The target is a TusA family sulfurtransferase from Clostridium.

Target sequence: MSYYKMNIIGRINLSDYSNIHDYMEIIGPEDEFTVMMENSNEEDIQVLCNMLQTEKFNILEKGGSENGWLFIRANKKK

Starting minibinder: SLSPAEKLQIFANKVADEINKNHGADIKVIVKDDSVIFFHTKVPGISKAVKDLIRDFEREVMLLFKKIVQ

Every structure and outcome that follows is a computed prediction, and none has been measured in the laboratory.

We begin with F39→L, in the binder's second strand, and predicted affinity decreases. The phenylalanine rests against the target's N7, whereas the leucine lies against its M6 and Y23. The binder's H40 and E58 also find new hydrogen-bond partners, which suggests that the smaller hydrophobic side chain encourages a different, less favorable fit. The starting design remains the incumbent, the best so far and the one we mutate next.

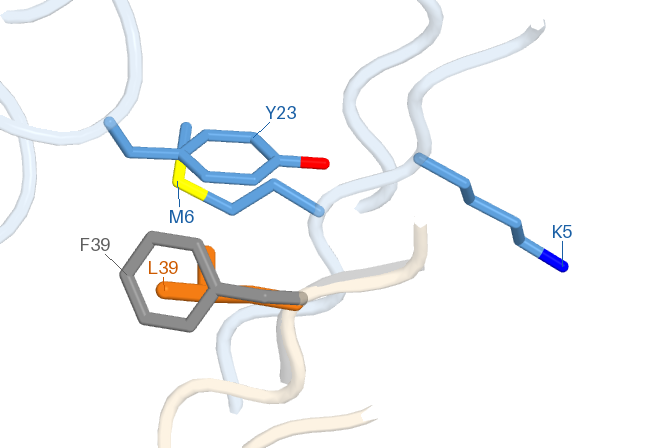
F39→L, with the old binder laid onto the new pose, the old side chain in gray, the new one in orange and target residues K5, M6 and Y23 in blue. Throughout, dashed lines are the polar contacts of just the one model drawn; the text follows the consensus of the predictions, so the two can differ.

R55→K, in the binder's second helix, underperforms in silico. The arginine touches the target's N19 and forms a salt bridge with its D22, while the lysine holds no lasting contact. The charge is the same, so arginine's reach and broad guanidinium group are probably what count here.

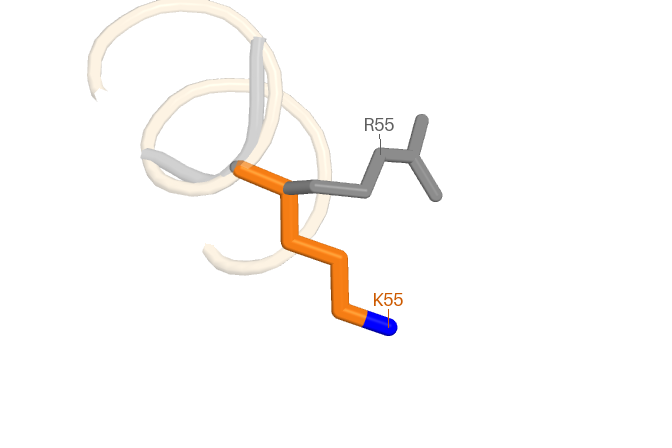
R55→K, with the old binder overlaid on the new pose and no target residue near enough to draw.

With L63→N + K66→Y, farther along that helix, predicted affinity is essentially unchanged. Both original residues touch the target's I26, and the lysine also hydrogen bonds to its backbone. The asparagine finds no steady partner, while the tyrosine meets the target's I9 and hydrogen bonds to its N39. New contacts may offset the lost ones, and we keep the incumbent.

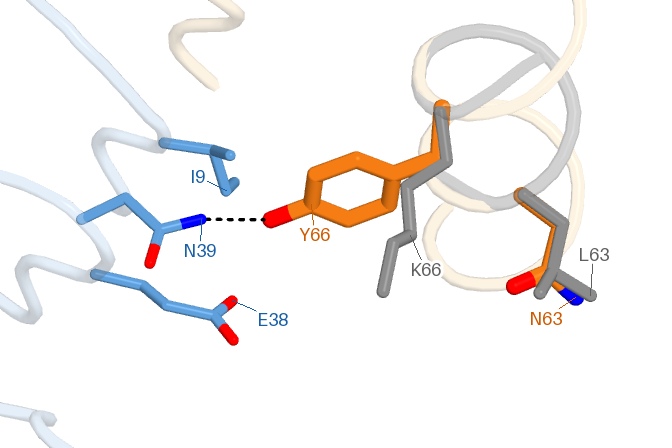
L63→N + K66→Y with target residues I9, E38 and N39, the old binder superimposed on the new pose.

Back on the strand, F38→R decreases predicted affinity sharply. F38 pairs its backbone with the target's K5 and N7, as neighboring strands do in a sheet, and leans on the target's M6. With arginine, the binder cannot be placed reliably. A charge may be unwelcome beside that methionine, although we have no trustworthy structure to show it.

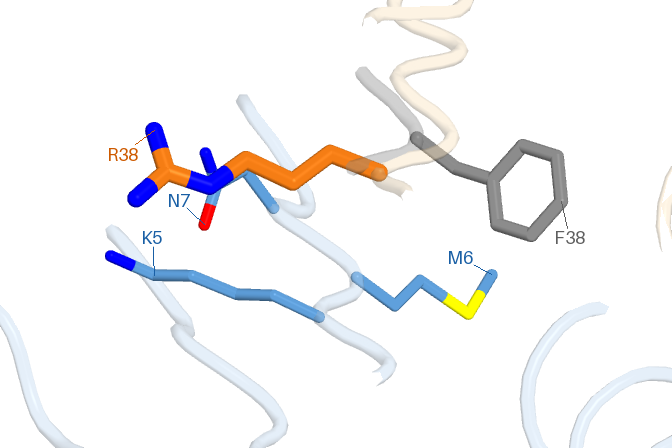
F38→R laid onto the earlier design's pose, with target residues K5, M6 and N7.

The design carrying S35→M underperforms by a wide margin in silico. Serine sits against the target's Y3, and with methionine the position of the binder becomes uncertain. Perhaps this end of the strand has little room for a long side chain.

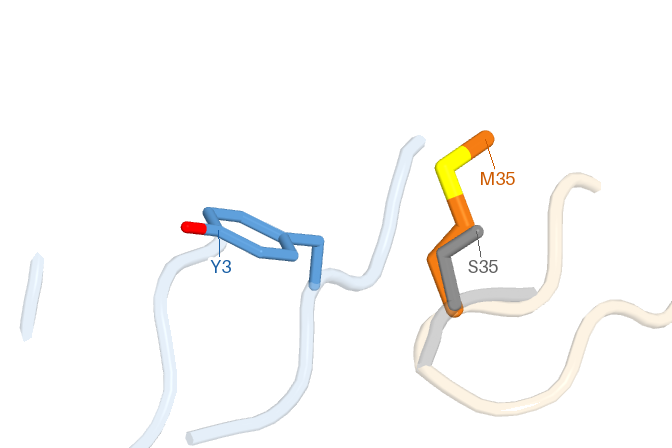
S35→M placed on the earlier design's pose, beside the target's Y3.

Next comes D34→A + F39→D, with a large decrease in predicted affinity. In the incumbent, loop residue D34 makes a backbone hydrogen bond with the target's Y3, and F39 touches its N7. The variant yields no dependable complex, and we cannot divide the blame between the mutations.

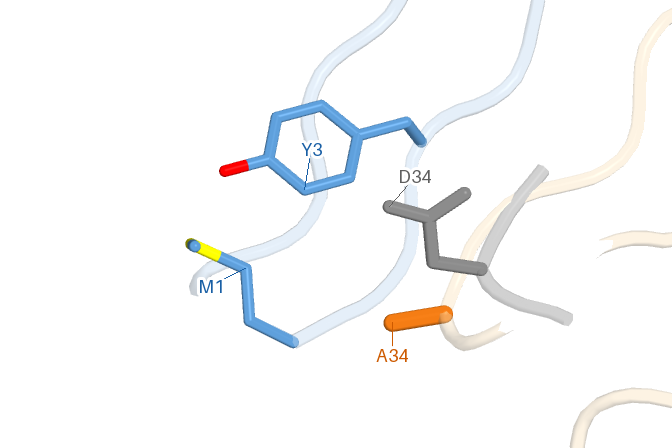
D34→A with target residues M1 and Y3.

With F39→Q, predicted affinity increases greatly. Glutamine keeps the contact with the target's N7 and also reaches its I9, while the binder's K51 comes against the target's S15. Given how leucine and the aspartate-containing design fare, a plausible reading is that this site suits a long, neutral, polar side chain. This design becomes the incumbent, and Q39 is carried forward.

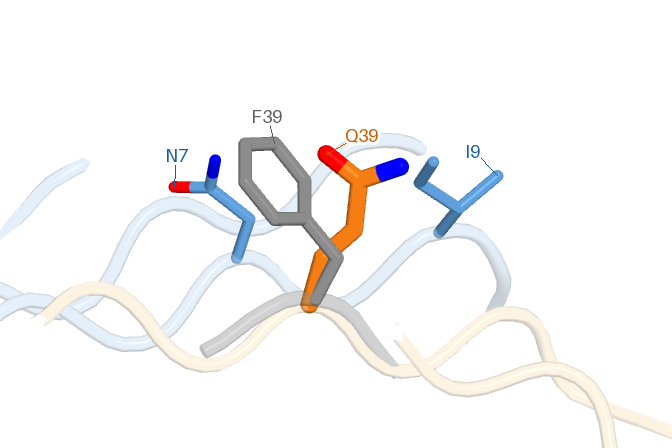
F39→Q beside the target's N7 and I9.

I37→E, on the same strand, performs about as well as the incumbent in silico. Like isoleucine, glutamate lies against the target's K5, and it adds a hydrogen bond to the target's N7. Meanwhile the binder's V36 and K51 lose touch with the target's Y4 and S15, respectively. The changes may cancel, and the mutation is not kept.

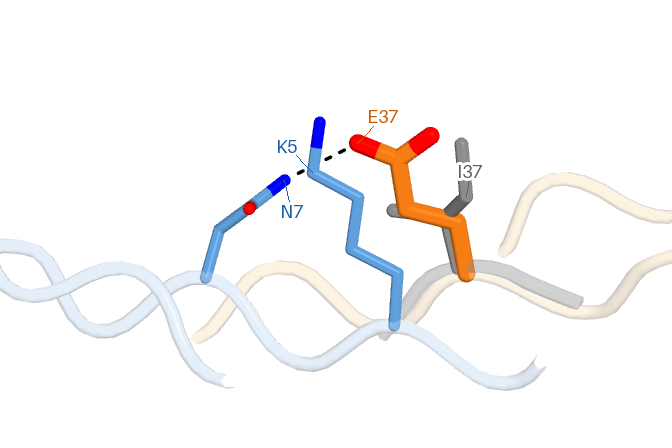
I37→E with target residues K5 and N7.

Shortening a helix residue with E58→D brings a steep decrease in predicted affinity. Either acid touches the target's Y23 and hydrogen bonds to it, but the binder shifts: its D34 leaves the target's Y3, and its V36 pairs with the target's M1. Keeping hold of the tyrosine with a shorter side chain may pull the strands out of their preferred alignment.

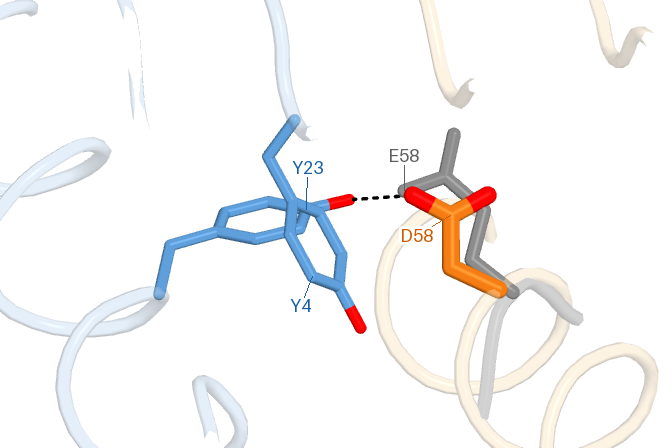
E58→D with the target's Y4 and Y23, the old binder overlaid on the new pose.

F38→A underperforms heavily in silico. The backbone hydrogen bonds to the target's K5 and N7 survive, yet the binder's H40, K51 and R55 lose their packing against the target's M6, S15 and D22, respectively. Since arginine also fares poorly here, the phenyl ring may brace the surrounding interface in a way that neither replacement can.

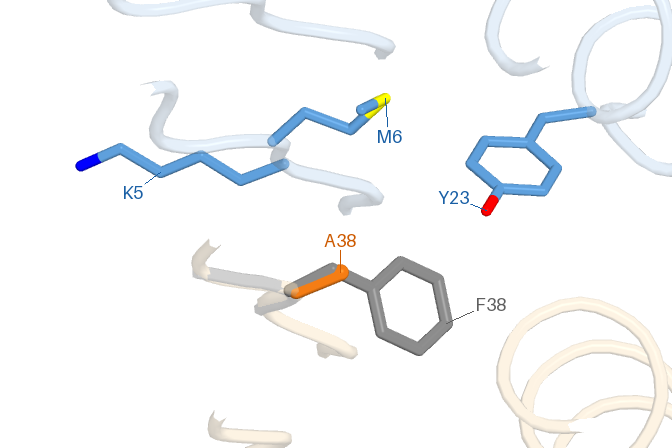
F38→A with target residues K5, M6 and Y23.

For I37→K, predicted affinity decreases. The new lysine still lies against the target's K5, but the binder's K51 and R55 no longer pack against the target's S15 and D22. Repulsion between the adjacent lysines is a likely cause, consistent with both isoleucine and glutamate being tolerated.

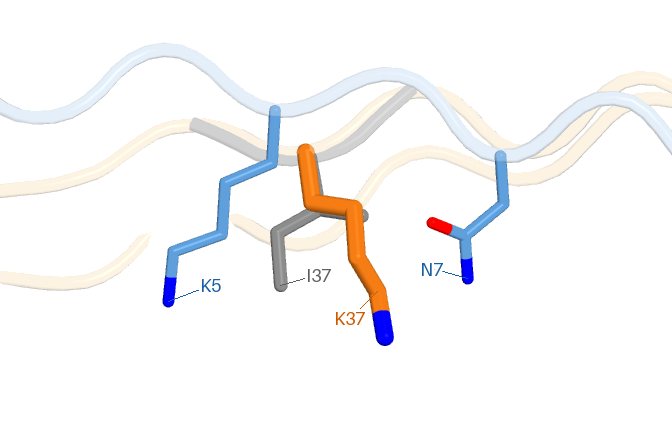
I37→K beside the target's K5 and N7.

The combination I37→E + H40→Q outperforms the incumbent in silico. E37 again touches the target's K5 and hydrogen bonds to its N7. Q40 preserves the backbone pairing with the target's N7 and I9 but gives up histidine's contact with its M6. Because I37→E alone makes little difference, the gain seems to need H40→Q, by itself or together with the glutamate. The contacts, several of which disappear, do not explain why. Both mutations pass into the new incumbent.

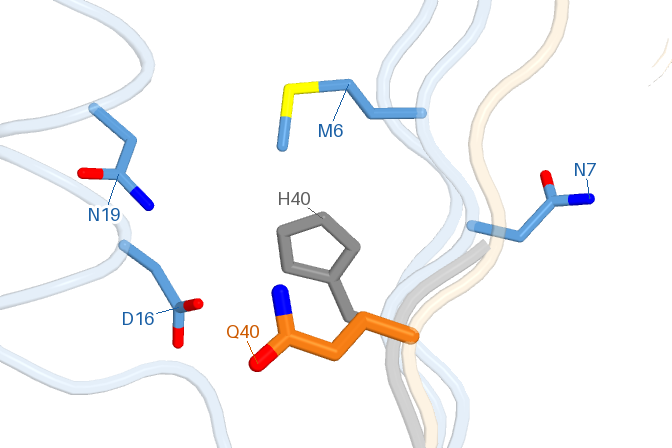
H40→Q with target residues M6, N7, D16 and N19.

V36→W leaves predicted affinity about where it is. Tryptophan retains valine's backbone pairing with the target's Y3 and K5, adds packing against its Y4 and Y23, and hydrogen bonds to the latter. However, the binder's S35 and R59 part from the target's Y3 and Y23. The ring apparently fits at its neighbors' expense, and valine stays.

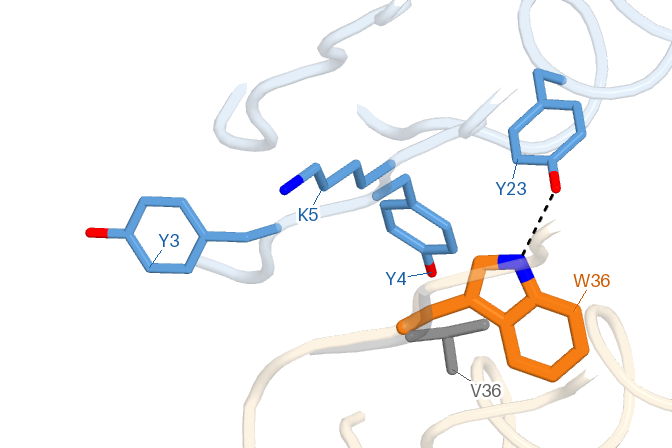
V36→W among the target's Y3, Y4, K5 and Y23.

In the loop after the strand, K42→Y underperforms in silico. Lysine pairs its backbone with the target's I9, touches G10 and forms a salt bridge with D16. Tyrosine spreads across the target's M6, I8, D16, N19 and I20, hydrogen bonding to D16 and N19. But the binder shifts, and its D34 and V36 lose backbone bonds to the target's Y3 and K5. The extra packing seems not to repay the lost salt bridge and altered pairing.

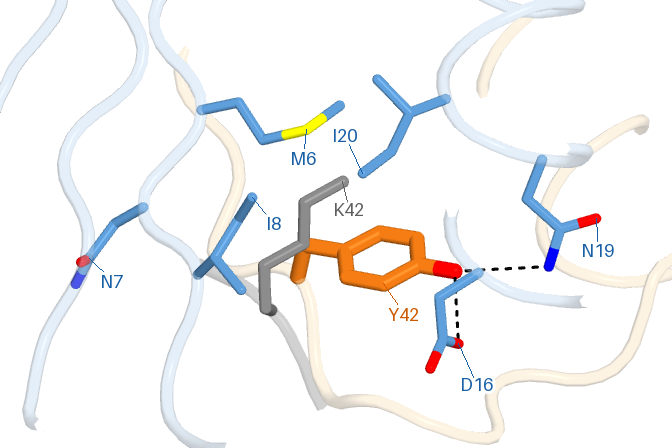
K42→Y with target residues M6, N7, I8, D16, N19 and I20, the old binder laid onto the new pose.

E37→I + Q39→F restores two starting residues, and predicted affinity decreases markedly. The polar pair lies along the target's K5, N7 and I9. The hydrophobic pair docks differently, with I37 against the target's M6, I8, D16 and I20, and F39 against its M6, N19, I20 and Y23. Polar side chains here may help specify how the strand docks. The earlier single mutations point to position 39 as the larger influence, although this design does not separate them.

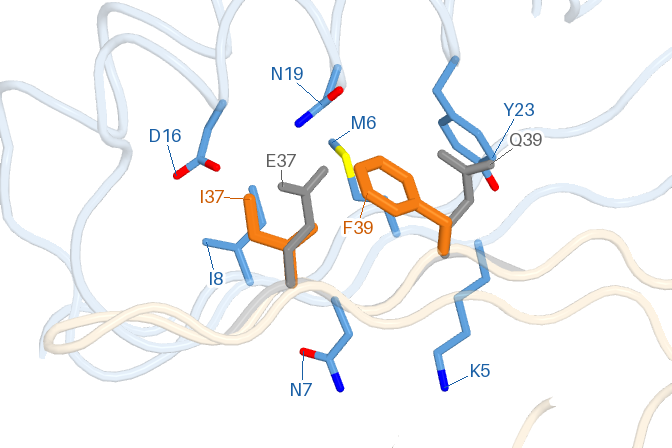
E37→I + Q39→F with the target's K5, M6, N7, I8, D16, N19 and Y23, the old binder superimposed on the new pose.

The design with K42→R + L63→F underperforms substantially in silico. Arginine keeps the salt bridge to the target's D16, but its backbone pairs with the target's N7 instead of I9. Phenylalanine loses leucine's contact with the target's I26 and finds no stable substitute. The binder's V36 now pairs with the target's M1, so the strand appears to have slipped, and either mutation could be responsible.

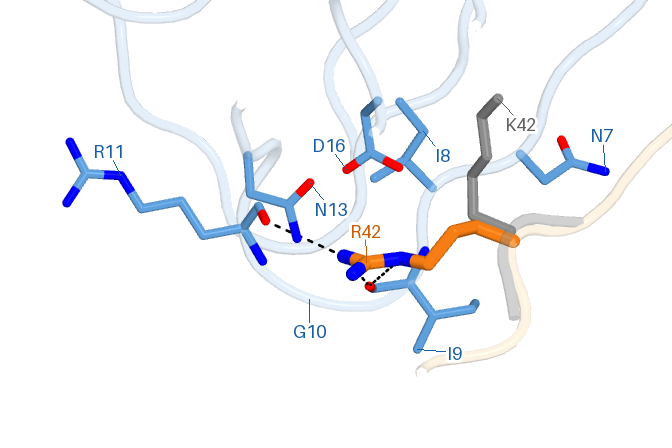
K42→R with target residues N7, I8, I9, G10, R11, N13 and D16, the old binder overlaid on the new pose.

Predicted affinity decreases with K42→H + R55→Y. Histidine keeps the backbone bond to the target's I9 and reaches its I8 and R11, but lacks lysine's salt bridge to D16, which the binder's K51 takes up. Where R55 touches the target's N19, tyrosine also covers its M6, D16 and Y23. These richer contacts do not account for the decrease, and neither mutation is isolated.

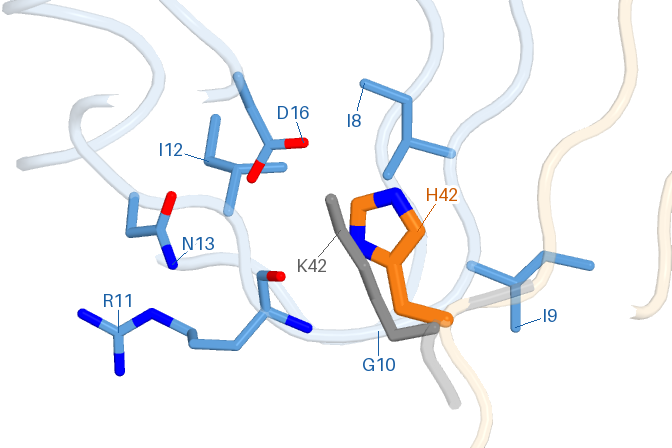
K42→H with the target's I8, I9, G10, R11, I12, N13 and D16.

F65→M, near the end of the second helix, roughly matches the incumbent in silico. Methionine keeps the ring's contact with the target's Y4 but not with its S2. The binder's K66 also reaches that tyrosine, while losing its hydrogen bond to the target's I26. Either hydrophobic side chain seems adequate, and the incumbent stands.

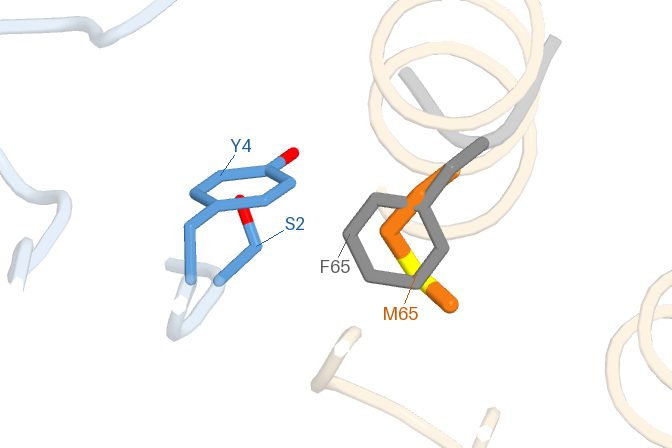
F65→M beside target residues S2 and Y4.

One position along, K66→N decreases predicted affinity strongly. Lysine lies against the target's I26 and hydrogen bonds to its backbone, whereas asparagine only grazes the target's Y4 and I26. The designs containing Y66 or M65 lose that hydrogen bond at little cost, so asparagine's short reach and sparse packing are the likelier problem.

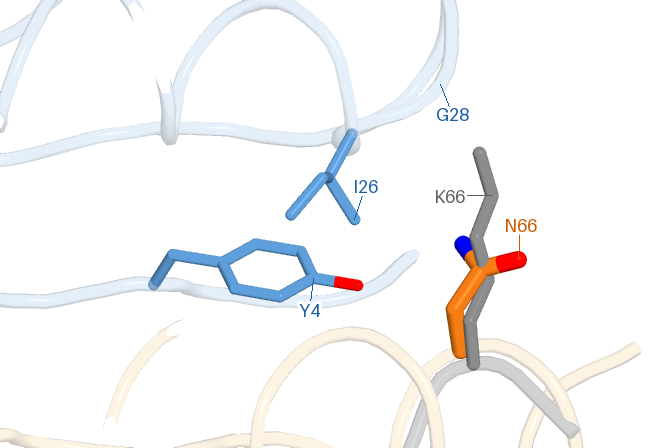
K66→N with the target's Y4, I26 and G28.

The best design of the series is therefore I37→E + F39→Q + H40→Q, which far outperforms the starting design in silico and has a confidently predicted interface.

Its sequence: SLSPAEKLQIFANKVADEINKNHGADIKVIVKDDSVEFQQTKVPGISKAVKDLIRDFEREVMLLFKKIVQ

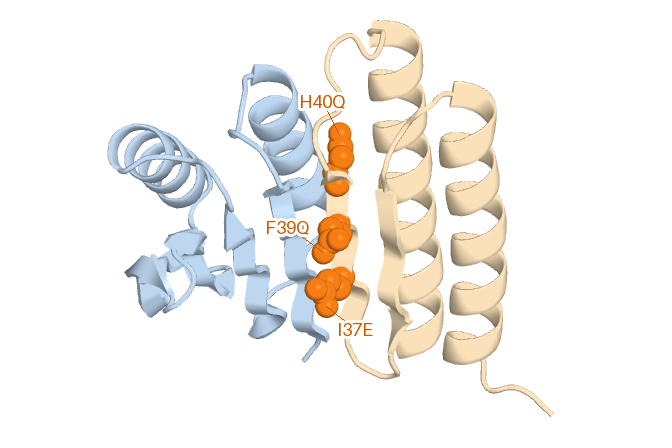
The whole final complex, with the target in pale blue, the binder in pale orange and the side chains that differ from the start as orange spheres.

So what does this target want from a binder? The predictions favor a segment, binder residues 34 to 42, whose backbone pairs with the target from Y3 to I9. Along it, they favor a small serine at 35, phenylalanine at 38 and neutral, polar glutamine at 39, together with glutamine at 40 accompanied by glutamate at 37. Position 36 accepts valine or tryptophan. At 42, lysine is preferred, reaching the target's D16 while the strand stays aligned.

The binder's second helix covers the target's Y4, N19, Y23 and I26. Here the predictions favor long side chains: arginine at 55, glutamate at 58 and lysine at 66, with phenylalanine or methionine at 65. The binder's R59, M62 and L63 complete that surface, though none is varied alone.

The predictions disfavor a positive charge at binder position 37, a hydrophobic residue at 39, methionine at 35, loss of the ring at 38, and shorter side chains at 58 or 66. Above all, they favor preserving the strand pairing, because the designs that shift it have lower predicted affinity even when they gain contacts elsewhere.